The target is a WGR domain-containing protein from Luteibacter sp.

Target sequence: MDGPTGPELEQHQVSHVIHRRWETEARYYETIVMTDLFGDRVLVTRWGGKFSRLGGSRTTAVGEKNVNEGLKRVEAERRRNGYSEV

Starting binder sequence: SEVERLSESVLRFVFLVLGIRFVAKIKRMGPSKDEIEREIRELKKFLLSFGKKRGSEEAEKIVKEVMDEVYEILSQ

Predicted starting complex, target first:
């Protein structure tokens, strides 16, 4: 399916982008909340070592009302694990 | 617009996510090689159009980097 790649995609452009990043001395964890090209609201996380290619990522489709809860959970987990927001 | 306010690194991350999710969805549809190439051209055009709100040189640099990674994923 070709999807809405023309003018409609511009109307559904990346909006309400929320980017947050946490770090320790050697590690990072970052999240972004955005709307993708198909109109799906997603929360994407990436993590790893700042001096290594080791790490991972996860993408979760979320409803707009669940964004703040998801971000609050990530923040609490990062703080508990010794990360500082940058 | 919001794209004009994002840092270069965040904008690149945003475009990369768009590209990766676009490719993943196309691959699940089982399209022909010609259809894949057509969709990839449309993705590039969209990202360039969207990114030019920040300036043509910056947009072209970011989009080139993102499309290189998209093509790497497709070659797998």

No experimental measurements are involved, and all structures and effects on binding are computational predictions.

The E39M variant is likely to bind the target more avidly than its parent, the starting design. E39, in the binder's second helix, has no stable contact with the target, whereas M39 grazes target T5 and the binder shifts position. Replacing a charge with a flexible nonpolar side chain may suit this edge of the interface, although so light a contact hardly explains the gain. E39M is carried forward.

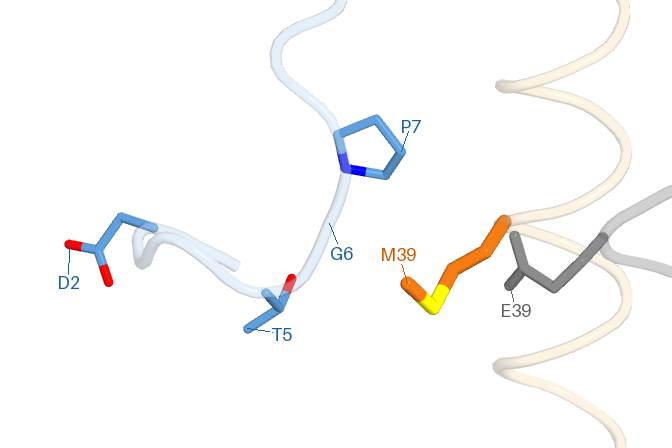
E39M near target D2, T5, G6 and P7, with the old side chain in gray, the new one in orange and target residues in blue. Dashes in these pictures mark polar contacts in a single prediction; a bond that most other predictions lack is treated as absent in the text.

F22P probably impairs binding severely. In the parent, F22 extends from the binder's first helix to pack against the target loop residues L37 and F38, but the variant yields no reliable bound structure. Proline removes the aromatic ring and lacks the backbone NH needed for helical hydrogen bonding, so it may damage both the hydrophobic contact and the helix supporting it. The parent is retained.

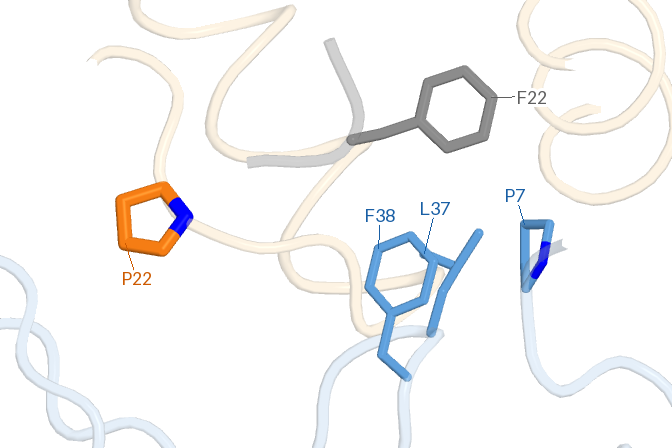
F22P laid onto the parent's pose, with target P7, L37 and F38.

In the R21L+K45Y variant, predicted recognition of the target is about equal to that of the parent. Binder R21 forms salt bridges with target D36 and D40 and packs against target V42, while L21 only packs against D36 and V42. Neither lysine nor tyrosine at binder position 45 makes a lasting contact. As the binder shifts, its F13 gains target E30 and its L18 gains target L37, while its L6 and V10 lose target H19 and I32, respectively. New packing may offset the lost charge pairing. Neither substitution is kept.

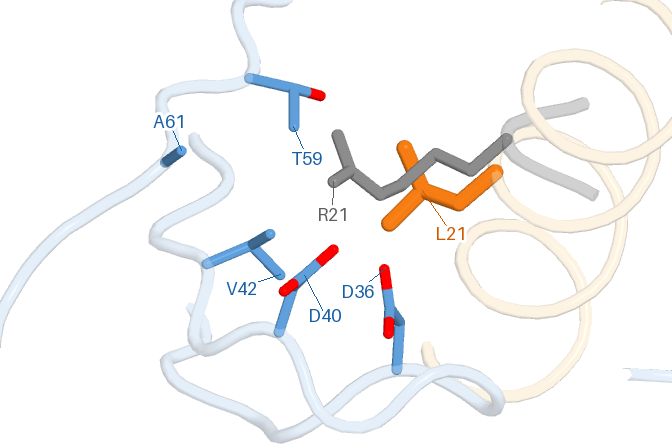
R21L with target D36, D40, V42, T59 and A61.

V10Q+K25D is likely, relative to the parent, strongly detrimental to binding. In the parent, binder V10 rests on target I32, and binder K25 packs against target F38 and forms a salt bridge with target D40. The variant cannot be placed on the target with confidence. Glutamine may be too long for the site beside the target's strands, and aspartate would bring a like charge near D40, but these effects cannot be separated here. The pair is discarded.

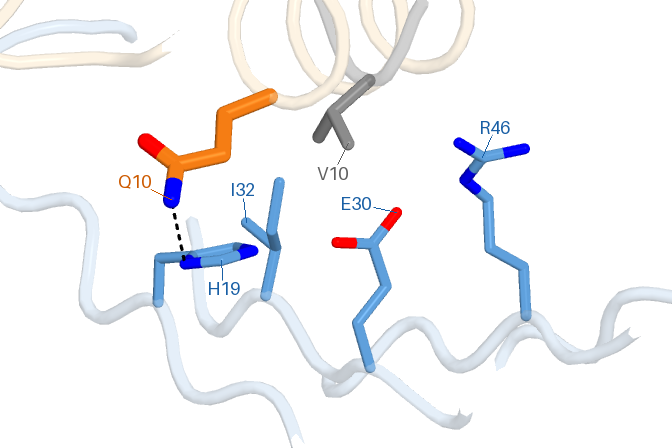
V10Q with target H19, E30, I32 and R46.

Following L6F, the binder–target complex shows improved predicted binding. L6, in the loop preceding the binder's first helix, lies against target H19, whereas F6 lies against target V17 in a shifted pose. Binder V10 loses target I32, but the second helix becomes more engaged: F46 packs on target E10, S49 hydrogen-bonds to that same glutamate, and R54 hydrogen-bonds to the backbone of target V14. The benefit may come from both the broader nonpolar side chain and this repositioning. L6F joins E39M in the parent.

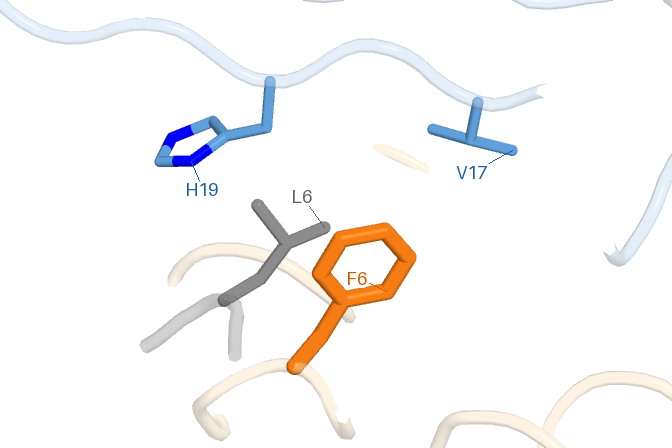
L6F with target V17 and H19.

The F13H variant is likely to bind the target less avidly than the parent. F13, in the binder's first helix, spans I32, V44 and R46 on the target's strands, and H13 retains only R46. Binder E4 gains packing and a hydrogen bond with target H19, but binder V10, R21 and F46 lose their packing on target H19, D36 and E10, respectively. The smaller, more polar imidazole appears to cover the hydrophobic I32 and V44 poorly. F13 is retained.

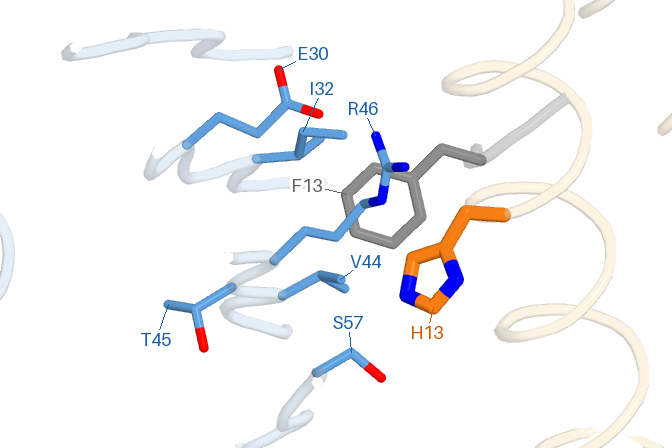
F13H with target E30, I32, V44, T45, R46 and S57.

R5K+S49E probably makes little difference to binding. Binder position 5, in the N-terminal loop, has no persistent contact with either basic residue. In the second helix, E49 gives up the hydrogen bond that S49 makes to target E10. Binder F13 gains target S57, while binder R21 and F46 stop packing on target D36 and E10, and binder R54 loses its backbone hydrogen bond to target V14. These contacts seem to contribute little overall. The parent is unchanged.

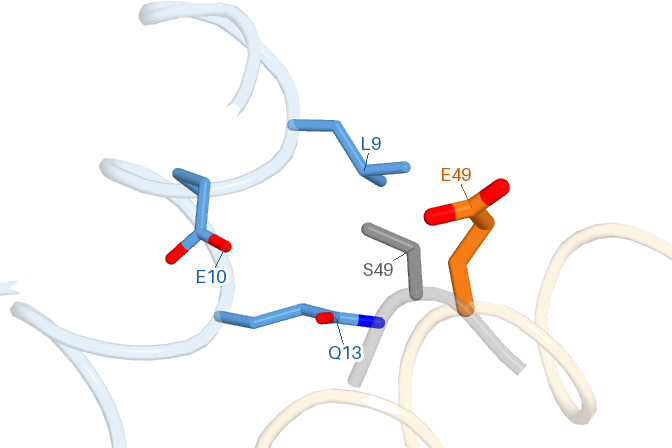
S49E with target L9, E10 and Q13.

In the V14L variant, predicted recognition of the target is poorer than in the parent. Valine and leucine at this position in the binder's first helix both pack against target I32 and M34. Binder F13 gains target S57, and binder R21 and F46 lose packing on target D36 and E10, but these changes also occur in R5K+S49E and so do not explain the decline. The longer leucine may crowd a site that valine already fills. V14 is retained.

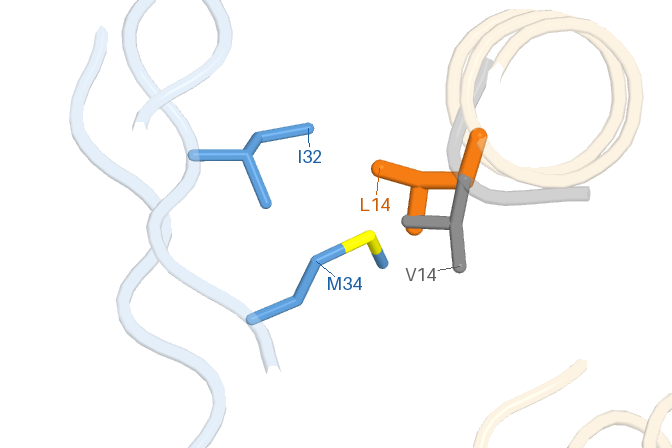
V14L with target I32 and M34.

S9E+V10Q is likely, relative to the parent, highly detrimental to binding. In the parent's first helix, S9 hydrogen-bonds to target R46 through its side chain and backbone, and V10 packs on target H19. No dependable bound pose is obtained for the variant. Both substitutions lengthen side chains facing the target's strands, and the recurrence of this result with V10Q suggests that glutamine fits poorly there. Neither is carried forward.

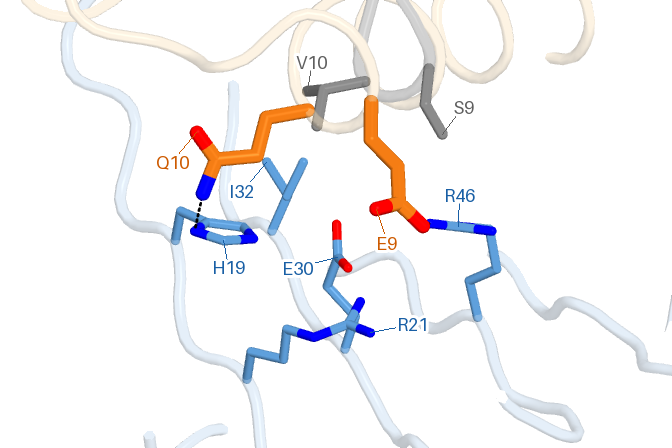
S9E+V10Q with target H19, R21, E30, I32 and R46.

Following S9D, the complex shows essentially unchanged predicted binding. Binder D9 replaces the serine's hydrogen bonds to target R46 with a salt bridge, and binder S49 loses its hydrogen bond to target E10. A carboxylate complements arginine, but it is also costly to strip of water, which may leave it no advantage over a hydroxyl. The parent keeps S9.

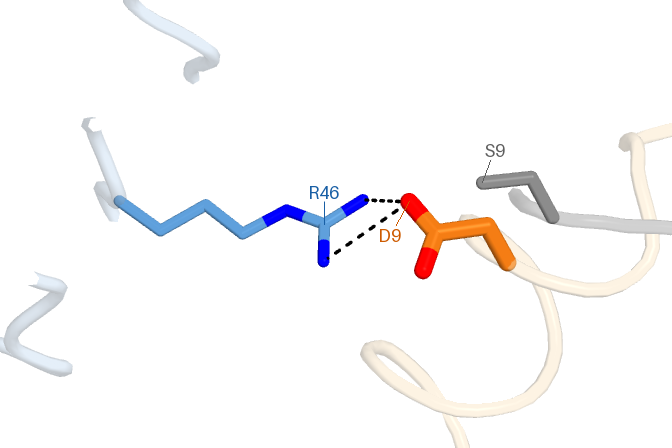
S9D with target R46.

The S9E variant is likely to bind the target about as well as the parent. In place of the serine's hydrogen bonds, binder E9 packs against target R46 and forms a salt bridge with it. Binder F13 and R54 gain packing on target S57 and V17, while binder R21 and F46 lose it on target D36 and E10. Because glutamate alone is tolerated, the large predicted loss with S9E+V10Q probably depends on V10Q. S9E is not adopted.

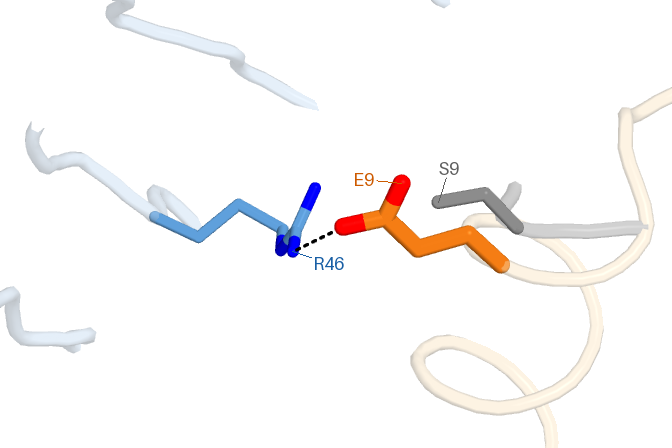
S9E with target R46.

F50V probably impairs binding. F50, in the binder's second helix, packs against target V14 and V17, whereas V50 has no sustained contact. Nearby, binder F46 moves from target E10 to D36, and binder S49 loses its hydrogen bond to E10. Valine is hydrophobic but appears too short to cross the gap that the phenyl ring spans. F50 is retained.

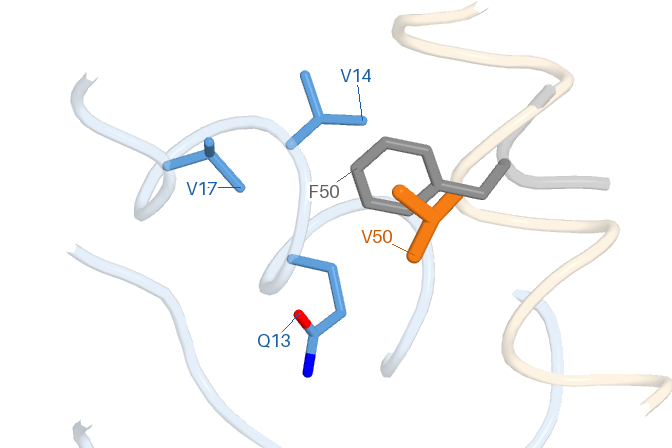
F50V with target Q13, V14 and V17.

In the V10S+R54H variant, predicted recognition of the target is improved over the parent. Binder S10 exchanges the valine's packing on target H19 for hydrogen bonds to target E30 and R46. Binder H54 packs on target V17, replacing the arginine's packing and backbone hydrogen bond with target V14. Binder E4, F6 and F46 gain target H19, I32 and D36, respectively, while binder R21, F46 and F50 lose packing on target D36, E10 and V14. A small hydroxyl that can both donate and accept hydrogen bonds plausibly suits the charged E30 and R46, although neither substitution is tested alone. Both enter the parent.

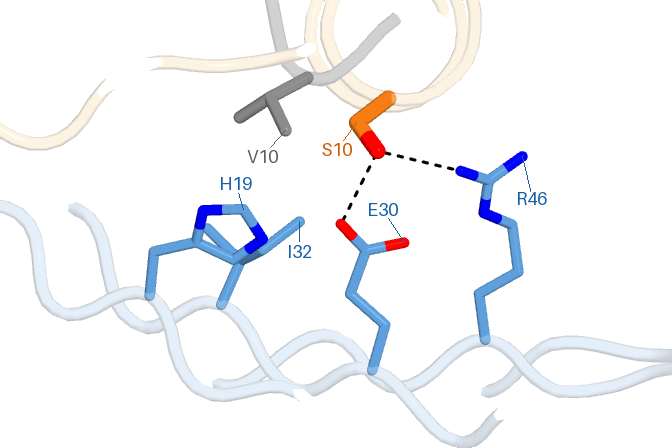
V10S with target H19, E30, I32 and R46.

R21H+E42D is likely, relative to the parent, strongly detrimental to binding. Binder H21 packs on target T59, giving up the arginine's salt bridges to target D36 and D40 and its packing on target V42. Binder position 42, in the second helix, only brushes target L37 with either acidic residue, and binder V17 loses target M34. The larger contact change is at position 21, although E42D may contribute. Since R21L+K45Y tolerates losing the salt bridges, histidine may suffer from providing neither charge pairing nor leucine's packing on D36 and V42. The pair is discarded.

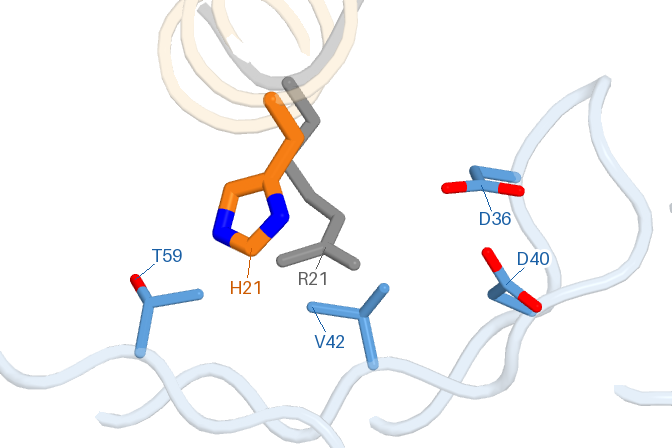
R21H with target D36, D40, V42 and T59.

Following V3I+E4P, the complex shows improved predicted binding. Both positions lie in the binder's N-terminal loop. Neither V3 nor I3 contacts the target consistently, but P4 packs against target V17 and H19, where E4 reaches only H19. Proline offers a compact nonpolar surface and may stiffen the loop, although a contribution from V3I cannot be excluded. Both substitutions are carried forward.

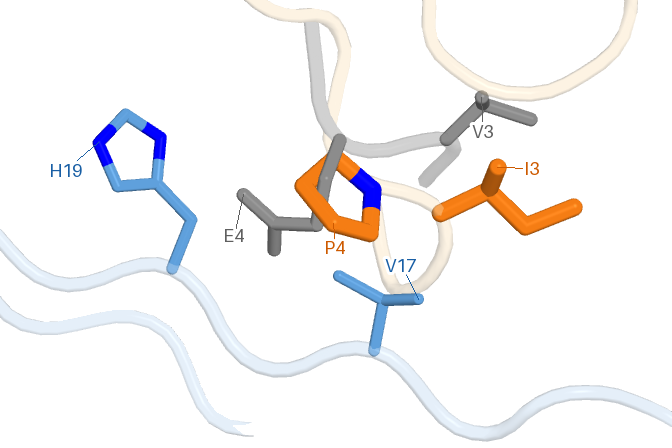
V3I+E4P with target V17 and H19.

The S10Q+E42K variant is likely to bind the target less avidly than the parent. Binder Q10 keeps the serine's hydrogen bond to target E30 but not the one to target R46, and binder F13 loses target I32. Binder K42 grazes target L9 as well as the L37 already brushed by E42. The longer glutamine may fail to bridge the charged pair while disturbing the packing of F13 one helical turn away. The parent is retained.

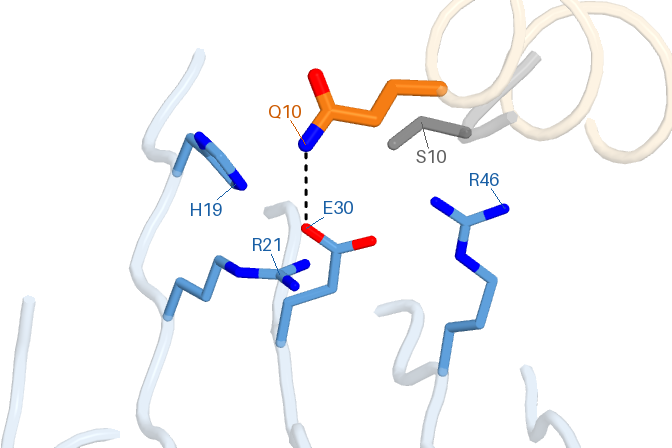
S10Q with target H19, R21, E30 and R46.

F13Y+F50T probably impairs binding severely. Binder Y13 keeps target V44, R46 and S57 and adds a hydrogen bond to S57, but loses target I32. Binder T50 only skims target V14 and M34, whereas F50 packs on target V17 and M34. The pose shifts, with binder V17 moving from target M34 to T59 and binder K25 forming salt bridges with target D36 and D40. The new polar contacts apparently do not repay the lost hydrophobic packing, though the share of each substitution is unknown. Neither is kept.

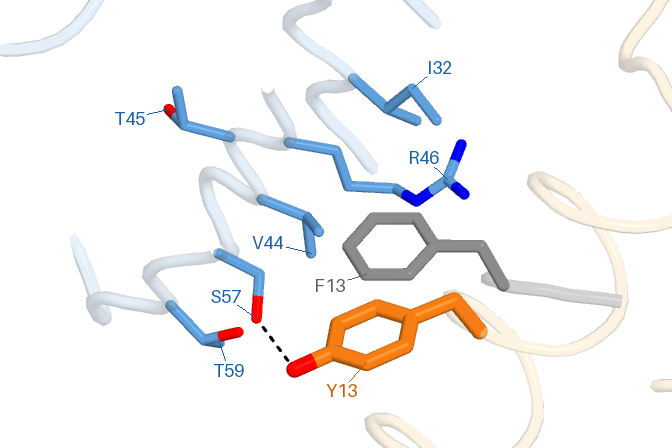
F13Y with target I32, V44, T45, R46, S57 and T59.

In the E42K variant, predicted recognition of the target is about equal to that of the parent. Glutamate and lysine at binder position 42 both make only glancing contact with target L37, which may be why reversing the charge matters so little. This points to S10Q as the main source of the predicted loss in S10Q+E42K. The parent keeps E42.

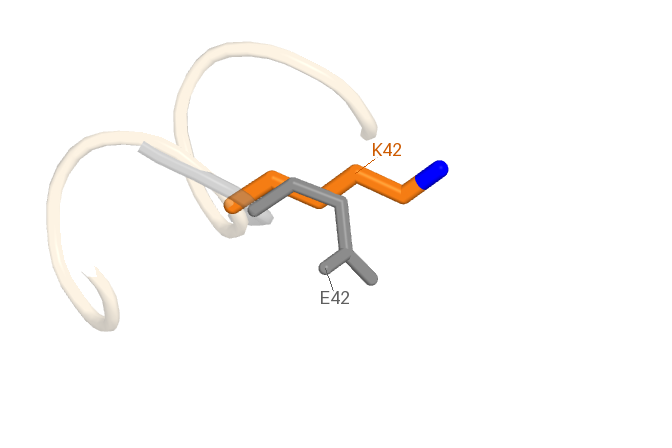
E42K, with no target residue close enough to be drawn.

F13M is likely, relative to the parent, highly detrimental to binding. Binder M13 still packs against target V44 and R46 but loses the phenylalanine's contacts with target I32 and S57. Hydrophobicity alone thus seems insufficient, as the flexible methionine does not reproduce the broad, flat ring. Contact with I32 is also lost with histidine and tyrosine at this position. F13 is retained.

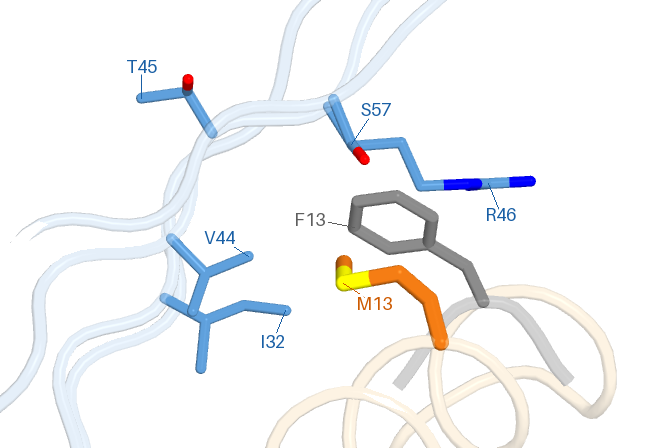
F13M with target I32, V44, T45, R46 and S57.

The best design overall is V3I+E4P+L6F+V10S+E39M+R54H. It is predicted to bind far better than the starting design, and its interface is modelled with confidence.

Final binder sequence: SEIPRFSESSLRFVFLVLGIRFVAKIKRMGPSKDEIERMIRELKKFLLSFGKKHGSEEAEKIVKEVMDEVYEILSQ

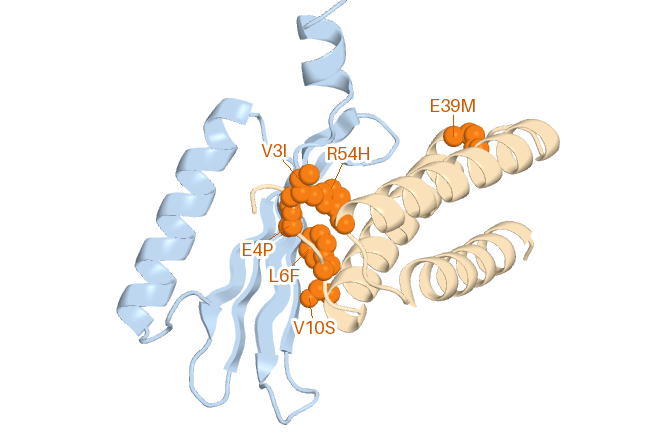
The whole final complex, with the target in pale blue, the binder in pale orange and side chains that differ from the start as orange spheres.

The predictions favor a binder that lays a closely fitted hydrophobic helix face across the target's strands. Phenylalanine is preferred at binder position 13, covering target I32, V44, R46 and S57, and valine is preferred to leucine at position 14, against target I32 and M34. Binder V17 and L18 extend this face over target M34, V44 and D36. The target's L37–F38 loop is covered by binder F22, K25, M39, L43 and F46. Around target V17 and H19, the favored designs place rings, namely binder P4, F6, F50 and H54, with position 50 apparently needing a long reach.

Polar side chains suit the charged margins. A small serine at binder position 10 links target E30 and R46, while position 9 meets R46 about equally well with serine, aspartate or glutamate. Binder R21 complements target D36 and D40, although a variant with leucine there is tolerated. Binder positions 5, 42, 45 and 49 appear less demanding. The predictions disfavor proline at binder position 22, glutamine at 10, every tested replacement for F13, leucine at 14 and short side chains at 50, as well as the combinations containing R21H or K25D. Added salt bridges and hydrogen bonds are not expected to compensate for lost hydrophobic packing at the center of the interface.